The target is a SET domain-containing protein: MSFVDCSKVDVLKTEKKGMGAFANQAIQKDTLIEKGVMRRILCEGNKNPYLFTWSENRDVWAFASGCATFYNTSIQPNCKVVRDFENDIFEIYALSDIQKGEELTHKYKSLEWRECFKELHNEIQ

The starting nanobody, numbered sequentially like the target, is: DVQLQASGGGSVQAGGSLRLSCVASQNLNLFDWFGWYRQVPGSQRERVALILDDFKVYAGSVEGRFTISRDNAKNSIYLQMNNLKPEDSAVYYCRAYRDRGYWGQGTQVTVSS

Folding the sequences together gives this model.
């Protein structure tokens, strides 16, 4: 069994010139989209939009394998992230039926408090 | 310290039902997600159900038959198991996940044909 599987996800350029994650096939609600591993790093994660908070105390930062860093945030996301800090793994599930070509989004845990996301948070309402 | 007390196991005939309970020593809102796992001798524990807020996921072998739920007022997580089959026989463990995964002690489920 592979610890990393992002085979259902393409990373593509968005209309706003940033990158996004997109379904490359139809995905049923409540099924696994992607799984992967986290690599913990020492840095100022508040200023790096590609890092995830990787503890409940917001004091550990990690970089995700596969396509996970390219999922954009939404207040009405179609994906849910399940985190396993003990084993440094994550799973991403579909919250709804997702069509081929549809952008994959989740709500960032740090959206409202990280410095690098202040403008993004205001843009998505 | 986090403690989880699992209960509700027992013996039942095939087609029967059981409800497992797991009581946490802390408020459930302090946790990210909860799960129920099962283990047969000689195998690794496998996740059969997970709940994160209102989001629920099941193993394919139990989908449609098992339901995970939570009651924040009672600090409890449940697994309703319907239409039980002999292959559902295992020790069942609850798991609460916050900074790490915390395990309850197992409760034996035995389904006879």
């Amino acid at each position: 069994m592979s610890f990393v599987d992002c085979s259902k996800v393409d990373v593509l350029k968005t209309e706003k010139k940033g990158m996004g994650a997109f379904a490359n096939q139809a995905i049923q609600k409540d099924t696994l989209i992607e799984k992967g591993v986290m690599r913990r790093i020492l840095c100022e994660g508040n200023k790096n939009p590609y890092l995830f908070t990787w503890s409940e105390n917001r004091d550990v930062w990690a970089f995700a394998s596969g396509c996970a860093t390219f999922y954009n945030t939404s207040i009405q996301p179609n994906c849910k992230v399940v985190r396993d800090f003990e084993n440094d793994i994550f799973e991403i599930y579909a919250l709804s039926d997702i069509q081929k070509g549809e952008e994959l989004t989740h709500k960032y845990k740090s959206l409202e408090w990280r410095e690098c996301f202040k403008e993004l948070h205001n843009e998505i309402q | 310290d986090v403690q989880l007390q699992a209960s509700g196991g027992g013996s039942v005939q095939a087609g029967g039902s059981l409800r497992l309970s797991c009581v946490a020593s802390q408020n459930l809102n302090l946790f990210d997600w909860f799960g129920w796992y099962r283990q047969v001798p000689g195998s690794q524990r496998e996740r059969v159900a997970l709940i994160l807020d209102d989001f629920k996921v099941y193993a394919g072998s139990v989908e449609g038959r098992f339901t995970i739920s939570r009651d924040n007022a009672k600090n409890s997580i449940y697994l309703q198991m319907n239409n039980l089959k002999p292959e559902d026989s295992a020790v069942y463990y609850c798991r609460a996940y916050r900074d790490r995964g915390y395990w309850g002690q197992g409760t034996q489920v035995t389904v006879s044909s």

All structures and outcomes here come from a model's prediction of the interface, with nothing measured in the laboratory.

## Round 1: Leu52 to arginine

With arginine in place of Leu52 in the nanobody's CDR2, predicted binding is reduced. The leucine rests against target Lys80, whereas the mutant cannot be placed reliably on the target. A positive charge beside that lysine is a plausible cause.

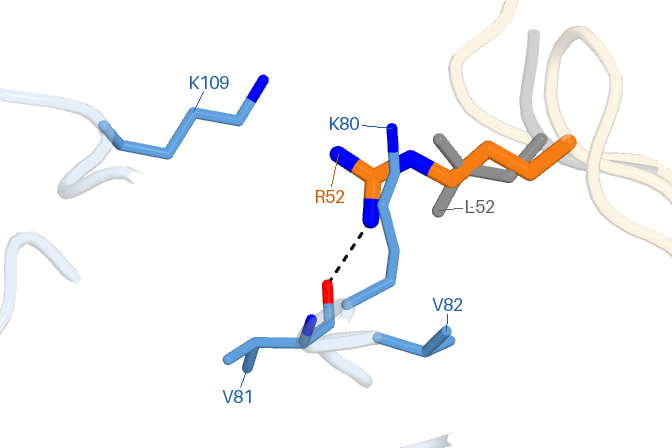
Arginine (orange) in place of Leu52 (gray), with target Lys80, Val81, Val82 and Lys109 in blue. The close-ups each come from a single predicted structure, whose polar contacts are dashed; the discussion ignores those that don't recur across predictions.

## Round 2: Tyr97 to tryptophan

Tryptophan in place of Tyr97, in CDR3, is predicted to destabilize the complex. The tyrosine lies along target Asp84, Phe85 and Glu86, hydrogen bonding to the aspartate and to the backbone of the other two. No dependable binding mode emerges for tryptophan, which lacks the hydroxyl and may be too bulky.

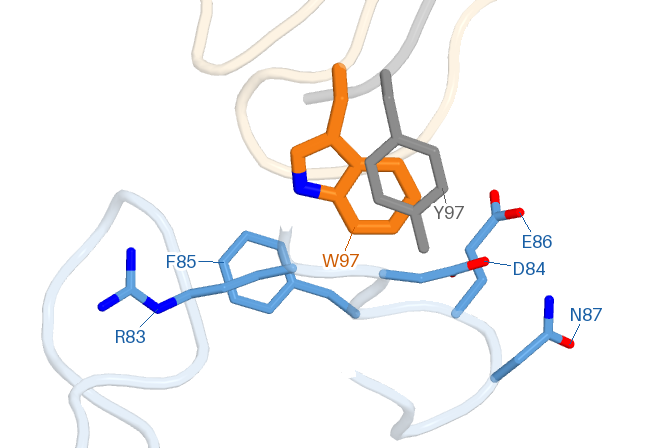
Tryptophan in place of Tyr97, beside target Arg83 through Asn87.

## Round 3: Arg98 to tyrosine

With tyrosine in place of Arg98 in CDR3, computed binding goes down. The arginine has no consistent partner on the target and the mutant's placement is uncertain, so the contacts do not explain the loss.

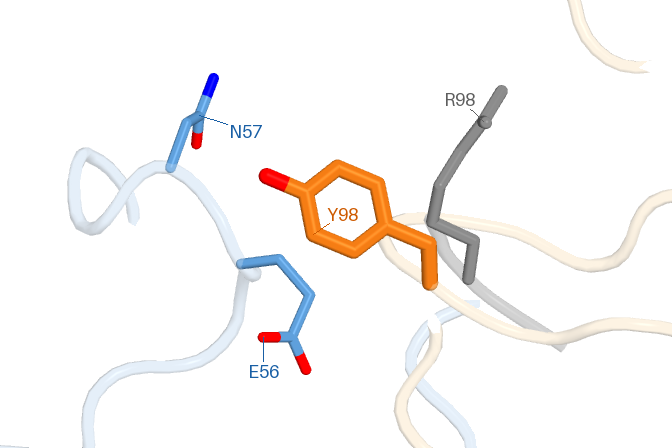
Tyrosine in place of Arg98, with target Glu56 and Asn57.

## Round 4: Arg98 to alanine

Alanine in place of Arg98 also reduces predicted binding and leaves the complex ill defined. That both a large and a small neutral residue fall short suggests that the positive charge matters, even without a steady contact.

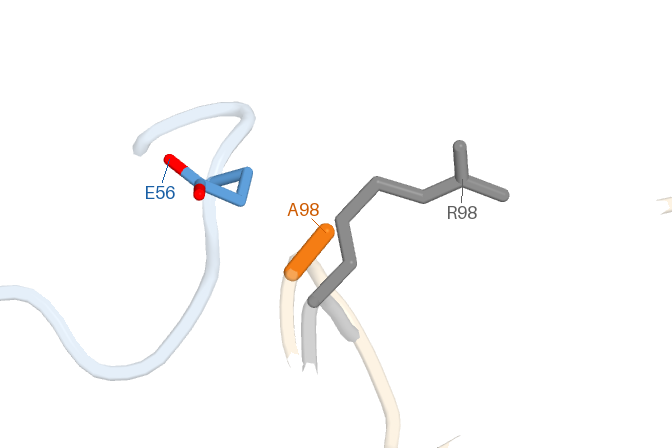
Alanine in place of Arg98, with target Glu56.

## Round 5: Asp99 to tyrosine

Tyrosine in place of Asp99, in CDR3, lowers computed binding. The aspartate only grazes target Glu56 and Phe85, and without a trustworthy structure of the mutant complex the cause remains open.

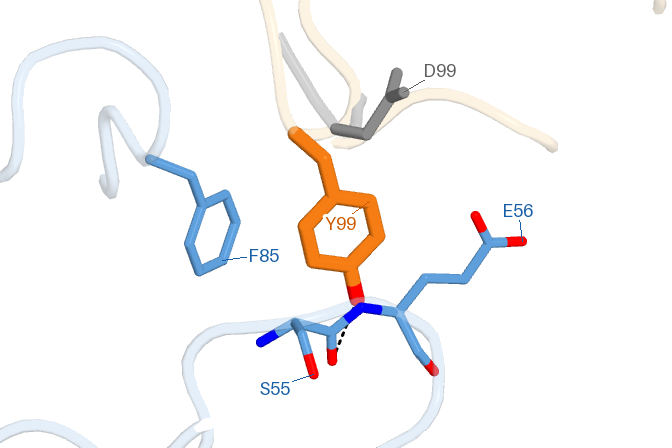
Tyrosine in place of Asp99, with target Ser55, Glu56 and Phe85.

## Round 6: Phe55 and Tyr97 to tryptophan

Tryptophan in place of both Phe55 (CDR2) and Tyr97 (CDR3) is predicted to destabilize the complex. The phenylalanine sits against target Asp30, Lys80, Tyr93 and Leu95, while neither new ring can be positioned with confidence. Since the mutation at 97 is unfavorable alone, the effect at 55 is unknown.

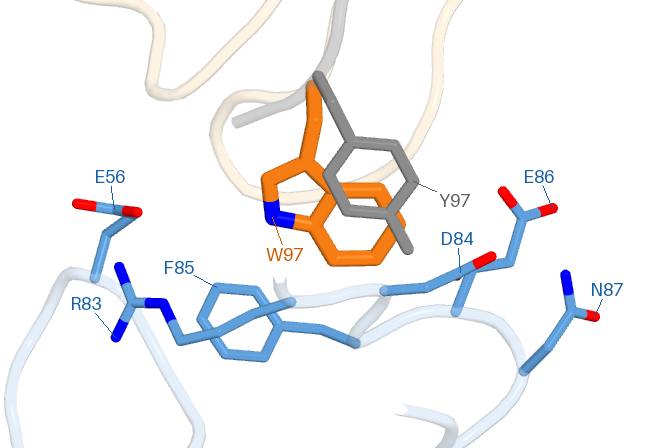
Tryptophan in place of Tyr97, overlaid on the baseline pose, with target Glu56 and Arg83 through Asn87.

## Round 7: Leu52 to glycine

With glycine in place of Leu52, predicted binding is reduced, and the nanobody finds no clear orientation. Glycine has no side chain to lay against target Lys80. Together with the arginine result, this suggests a need for nonpolar contact here.

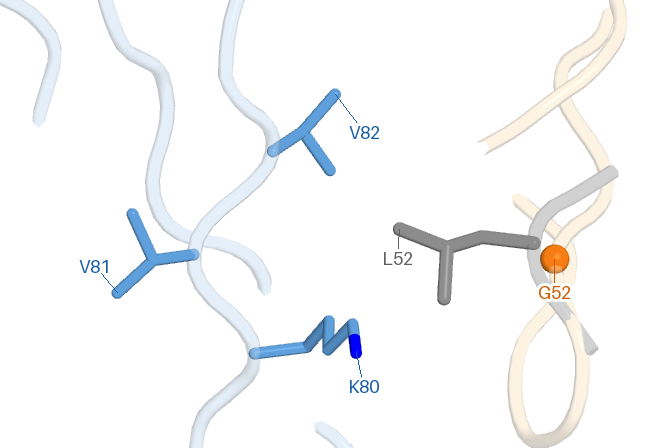
Glycine in place of Leu52, with target Lys80, Val81 and Val82.

## Round 8: Tyr97 to methionine

Methionine in place of Tyr97 greatly improves predicted binding. It gives up the tyrosine's hydrogen bonds and its contact with target Glu86, but stays against Asp84 and Phe85. Elsewhere, nanobody Asp32 gains contact with target Phe85, while nanobody Asp53 loses its salt bridge to target Lys80 and nanobody Phe55 leaves target Asp30. A slender, flexible chain may fit this surface better than a rigid ring, although the contacts alone hardly explain so large a gain. The Met97 design becomes the baseline.

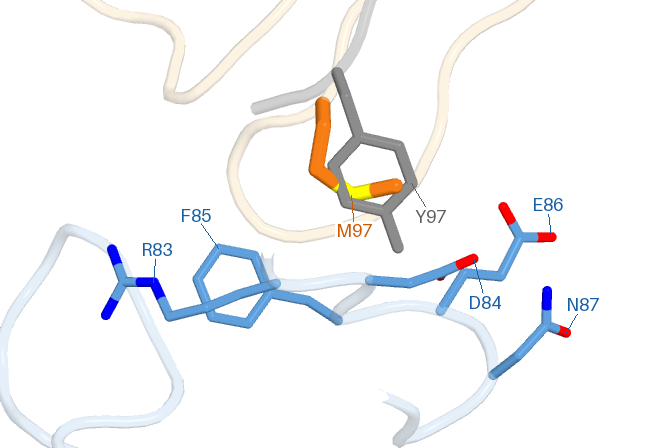
Methionine in place of Tyr97, beside target Arg83 through Asn87.

## Round 9: Leu50 to lysine, Lys56 to histidine

With lysine in place of Leu50 and histidine in place of Lys56, both in CDR2, computed binding drops sharply. In the baseline, Leu50 covers target Val82 and Lys56 merely brushes target Asp30; the mutant has no reliable placement. Forcing a charge against the nonpolar valine is the likelier problem, but neither mutation is tested alone.

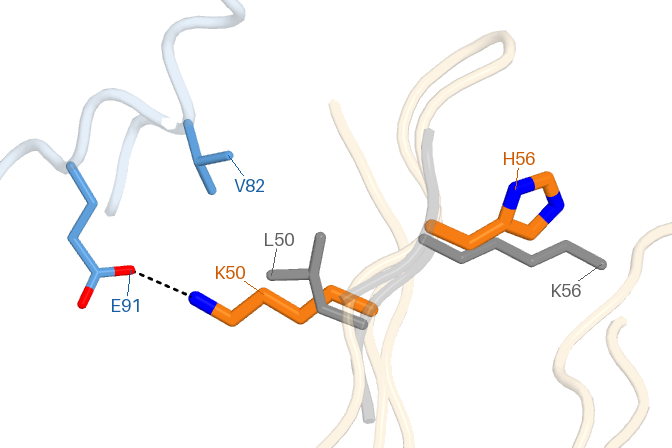
Lysine in place of Leu50 and histidine in place of Lys56, with target Val82 and Glu91.

## Round 10: Asp32 to asparagine

Asparagine in place of Asp32, in CDR1, leaves predicted binding essentially unchanged. The aspartate forms salt bridges with target Arg83 and Lys109 but lies near the like charge of Glu56. Asparagine exchanges these for a hydrogen bond to Glu56 and still touches target Phe85. Lost attraction and relieved repulsion may cancel, and the baseline keeps Asp32.

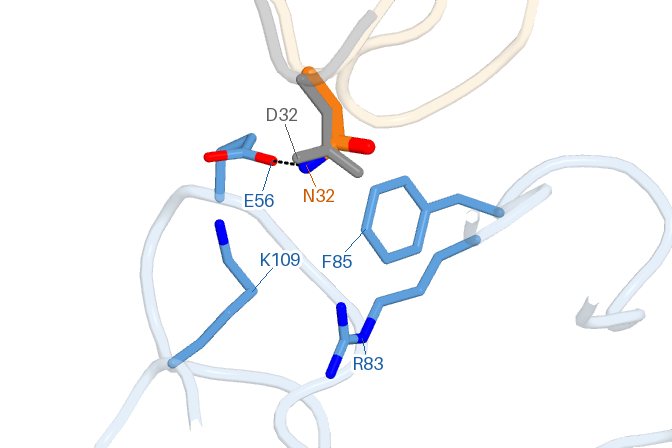
Asparagine in place of Asp32, with target Glu56, Arg83, Phe85 and Lys109.

## Round 11: Asp99 to tyrosine, with Met97

Tyrosine in place of Asp99, made on the Met97 baseline, is predicted to stabilize the complex. Where the aspartate scarcely reaches target Phe85, the ring spreads across Trp54, Ser55, Glu56 and Phe85. Nanobody Arg98 gains a salt bridge to target Glu56, nanobody Asp32 no longer sits near that glutamate, and nanobody Asp53 again pairs with target Lys80. Broader packing and better charge pairing probably both help. The contrast with round 5 suggests that the benefit depends on the residue at 97. Tyr99 joins the baseline.

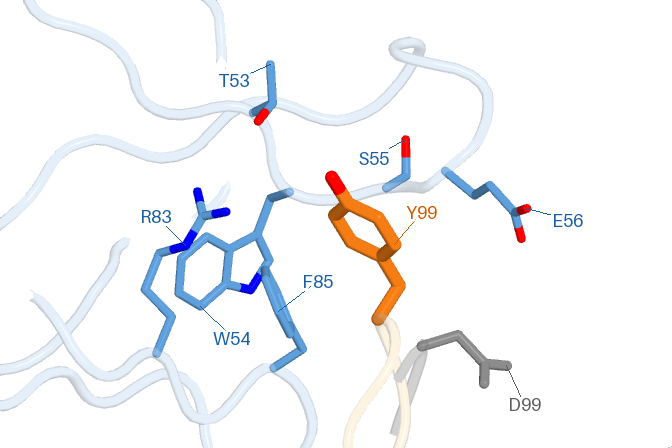
Tyrosine in place of Asp99, with target Thr53 through Glu56, Arg83 and Phe85.

## Round 12: Met97 to isoleucine

With isoleucine in place of Met97, predicted binding is strongly reduced. Isoleucine retains contact with target Phe85 but not Asp84, and the bridge from nanobody Asp53 to target Lys80 disappears. Hydrophobicity alone seems insufficient, as the shorter, branched chain may lack methionine's reach.

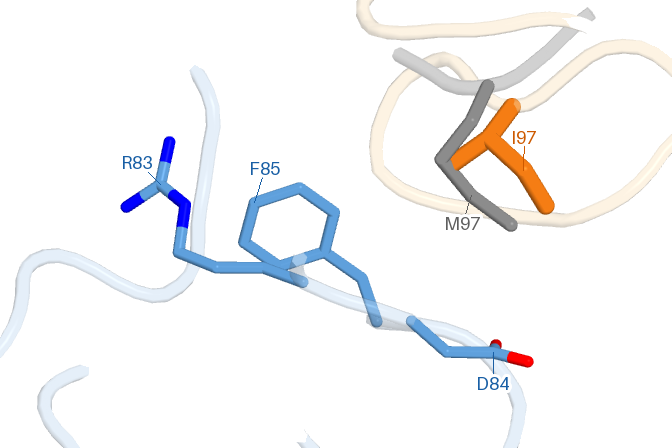
Isoleucine in place of Met97, with target Arg83, Asp84 and Phe85.

## Round 13: Arg98 to valine

Valine in place of Arg98 sends computed binding steeply down. The salt bridge to target Glu56 gives way to a glancing contact with Phe85. As with tyrosine and alanine here, the missing positive charge is the likely cost.

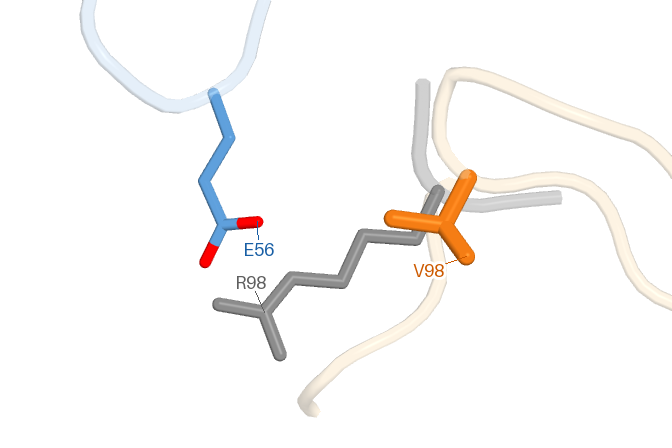
Valine in place of Arg98, with target Glu56.

## Round 14: Val57 to tyrosine

Tyrosine in place of Val57, in CDR2, makes little difference to predicted binding. Either residue leans on target Tyr93, so the larger ring appears to add little, and nanobody Arg95 loses its salt bridge to target Asp84. Val57 is retained.

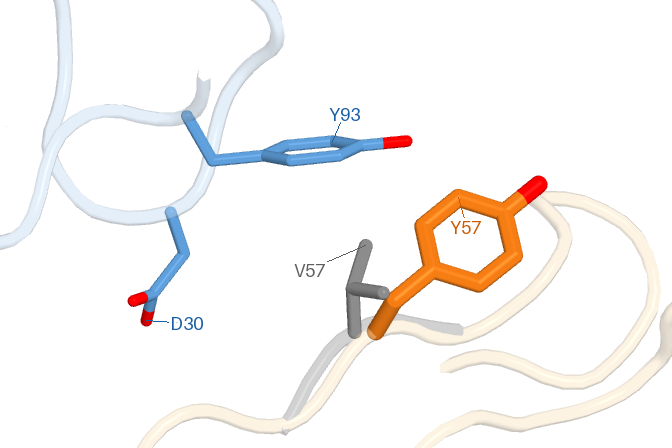
Tyrosine in place of Val57, with target Asp30 and Tyr93.

## Round 15: Arg95 to lysine

With lysine in place of Arg95 in CDR3, computed binding holds about level. Arginine pairs with target Asp84 and Glu86, and lysine only with Glu86, suggesting that the Asp84 bridge is dispensable. The baseline keeps arginine.

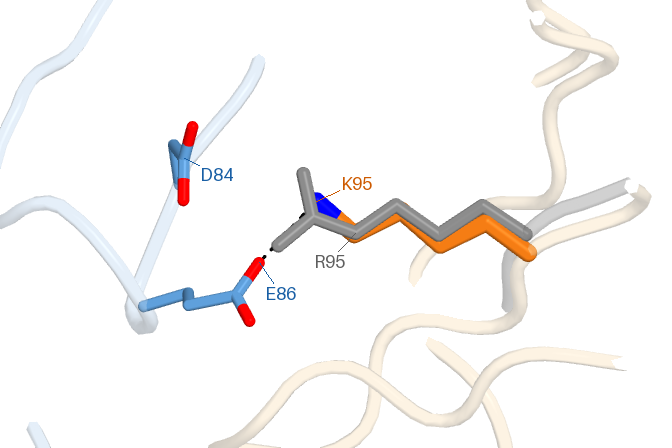
Lysine in place of Arg95, with target Asp84 and Glu86.

## Round 16: Phe55 to isoleucine

Isoleucine in place of Phe55 is predicted to destabilize the complex. It meets the same target residues, Lys80, Tyr93 and Leu95, but may cover them less well than a flat ring. More distant losses could also contribute: nanobody Asp32 leaves target Phe85, and nanobody Arg95 no longer bridges to target Asp84.

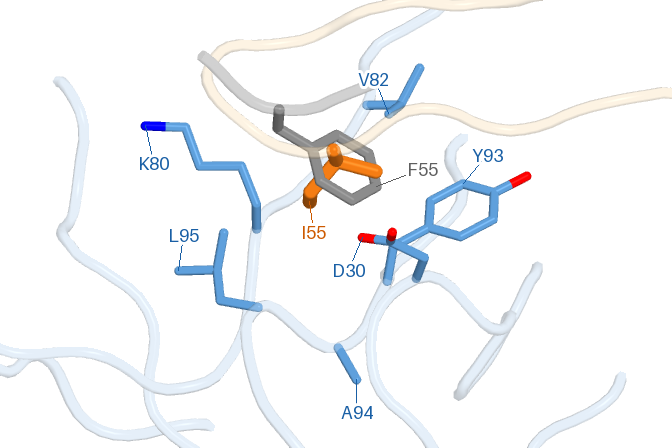
Isoleucine in place of Phe55, with target Asp30, Lys80, Tyr93 and Leu95.

## Round 17: Phe55 to threonine

With threonine in place of Phe55, predicted binding is reduced. The small, polar side chain loses target Lys80 and only skims Asp30, Tyr93 and Leu95, supporting the inference that this patch needs a broad nonpolar face.

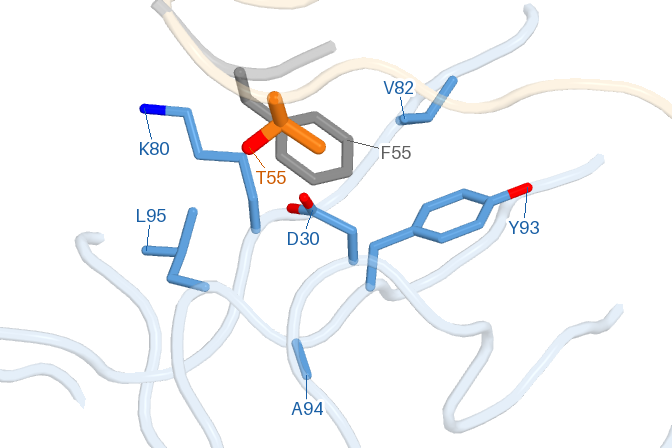
Threonine in place of Phe55, with target Asp30, Lys80, Tyr93 and Leu95.

## Round 18: Leu52 to valine

Valine in place of Leu52 leaves computed binding much as it was. Leucine touches target Lys80 and Val82 in this baseline, and valine keeps only Lys80. Nonpolar contact with the lysine thus seems sufficient. Leu52 stays.

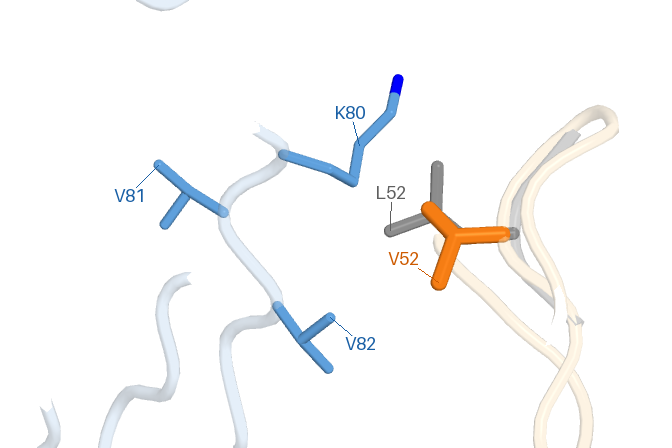
Valine in place of Leu52, with target Lys80, Val81 and Val82.

## Round 19: Asp32 to glutamate, Gly101 to alanine

With glutamate in place of Asp32 (CDR1) and alanine in place of Gly101 (CDR3), computed binding goes up. In this baseline the aspartate only lies against target Phe85; the longer glutamate keeps that contact and reaches Arg83 for a salt bridge. Alanine trades glycine's backbone hydrogen bond to target Glu86 for packing against it. Nanobody Trp33 also settles against target Arg83, while nanobody Tyr99 and Trp103 gain hydrogen bonds to target Thr53 and Glu86, respectively. The two mutations' contributions cannot be separated, and both are kept.

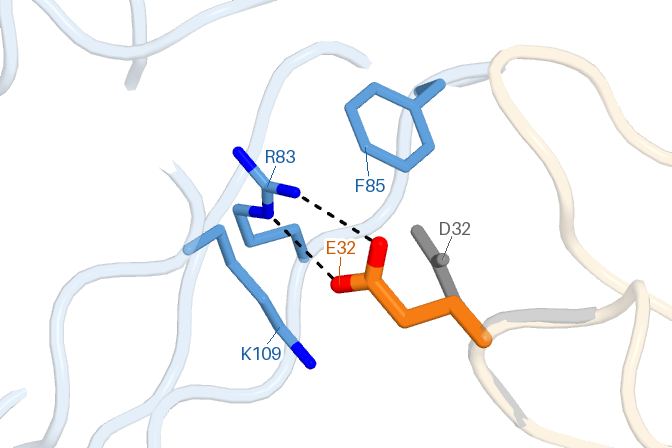
Glutamate in place of Asp32, with target Arg83, Phe85 and Lys109.

## What the predictions favor

The best design carries Glu32, Met97, Tyr99 and Ala101. Its interface is confidently modelled, and predicted binding is greatly improved over the start.

Its sequence is: DVQLQASGGGSVQAGGSLRLSCVASQNLNLFEWFGWYRQVPGSQRERVALILDDFKVYAGSVEGRFTISRDNAKNSIYLQMNNLKPEDSAVYYCRAMRYRAYWGQGTQVTVSS

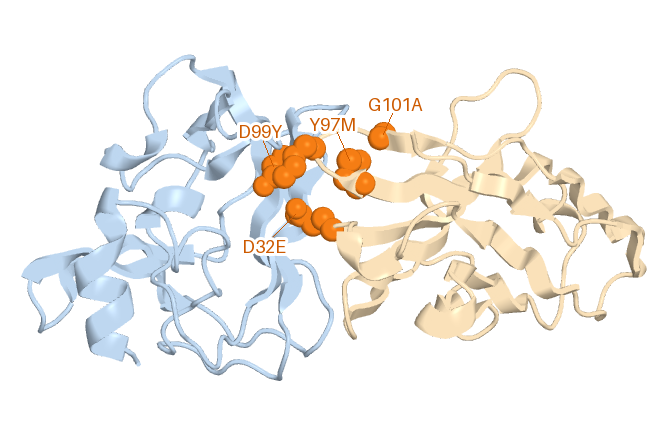
The final complex, with the target pale blue, the nanobody pale orange and the mutated side chains as orange spheres.

The predictions favor a CDR3 fitted to target Thr53 through Glu56 and Asp84 through Glu86. This means flexible methionine at 97, arginine at 98 facing target Glu56 and, once Met97 is present, tyrosine at 99. Either arginine or lysine serves at 95, opposite target Glu86. Glutamate at 32 and alanine at 101 are favored as a pair.

In CDR2, the preference is for nonpolar contact with target Lys80, Val82, Tyr93 and Leu95: phenylalanine at 55, leucine or valine at 52, and probably leucine at 50, while 57 accepts valine or tyrosine. Nanobody Trp33 hydrogen bonds to the backbone of target Arg83, and nanobody Arg47 and Asp53 pair with target Glu91 and Lys80, though no mutation tests these positions.

The predictions argue against aromatic rings or isoleucine at 97, neutral residues at 98, smaller side chains at 55, arginine or glycine at 52, and lysine at 50 combined with histidine at 56.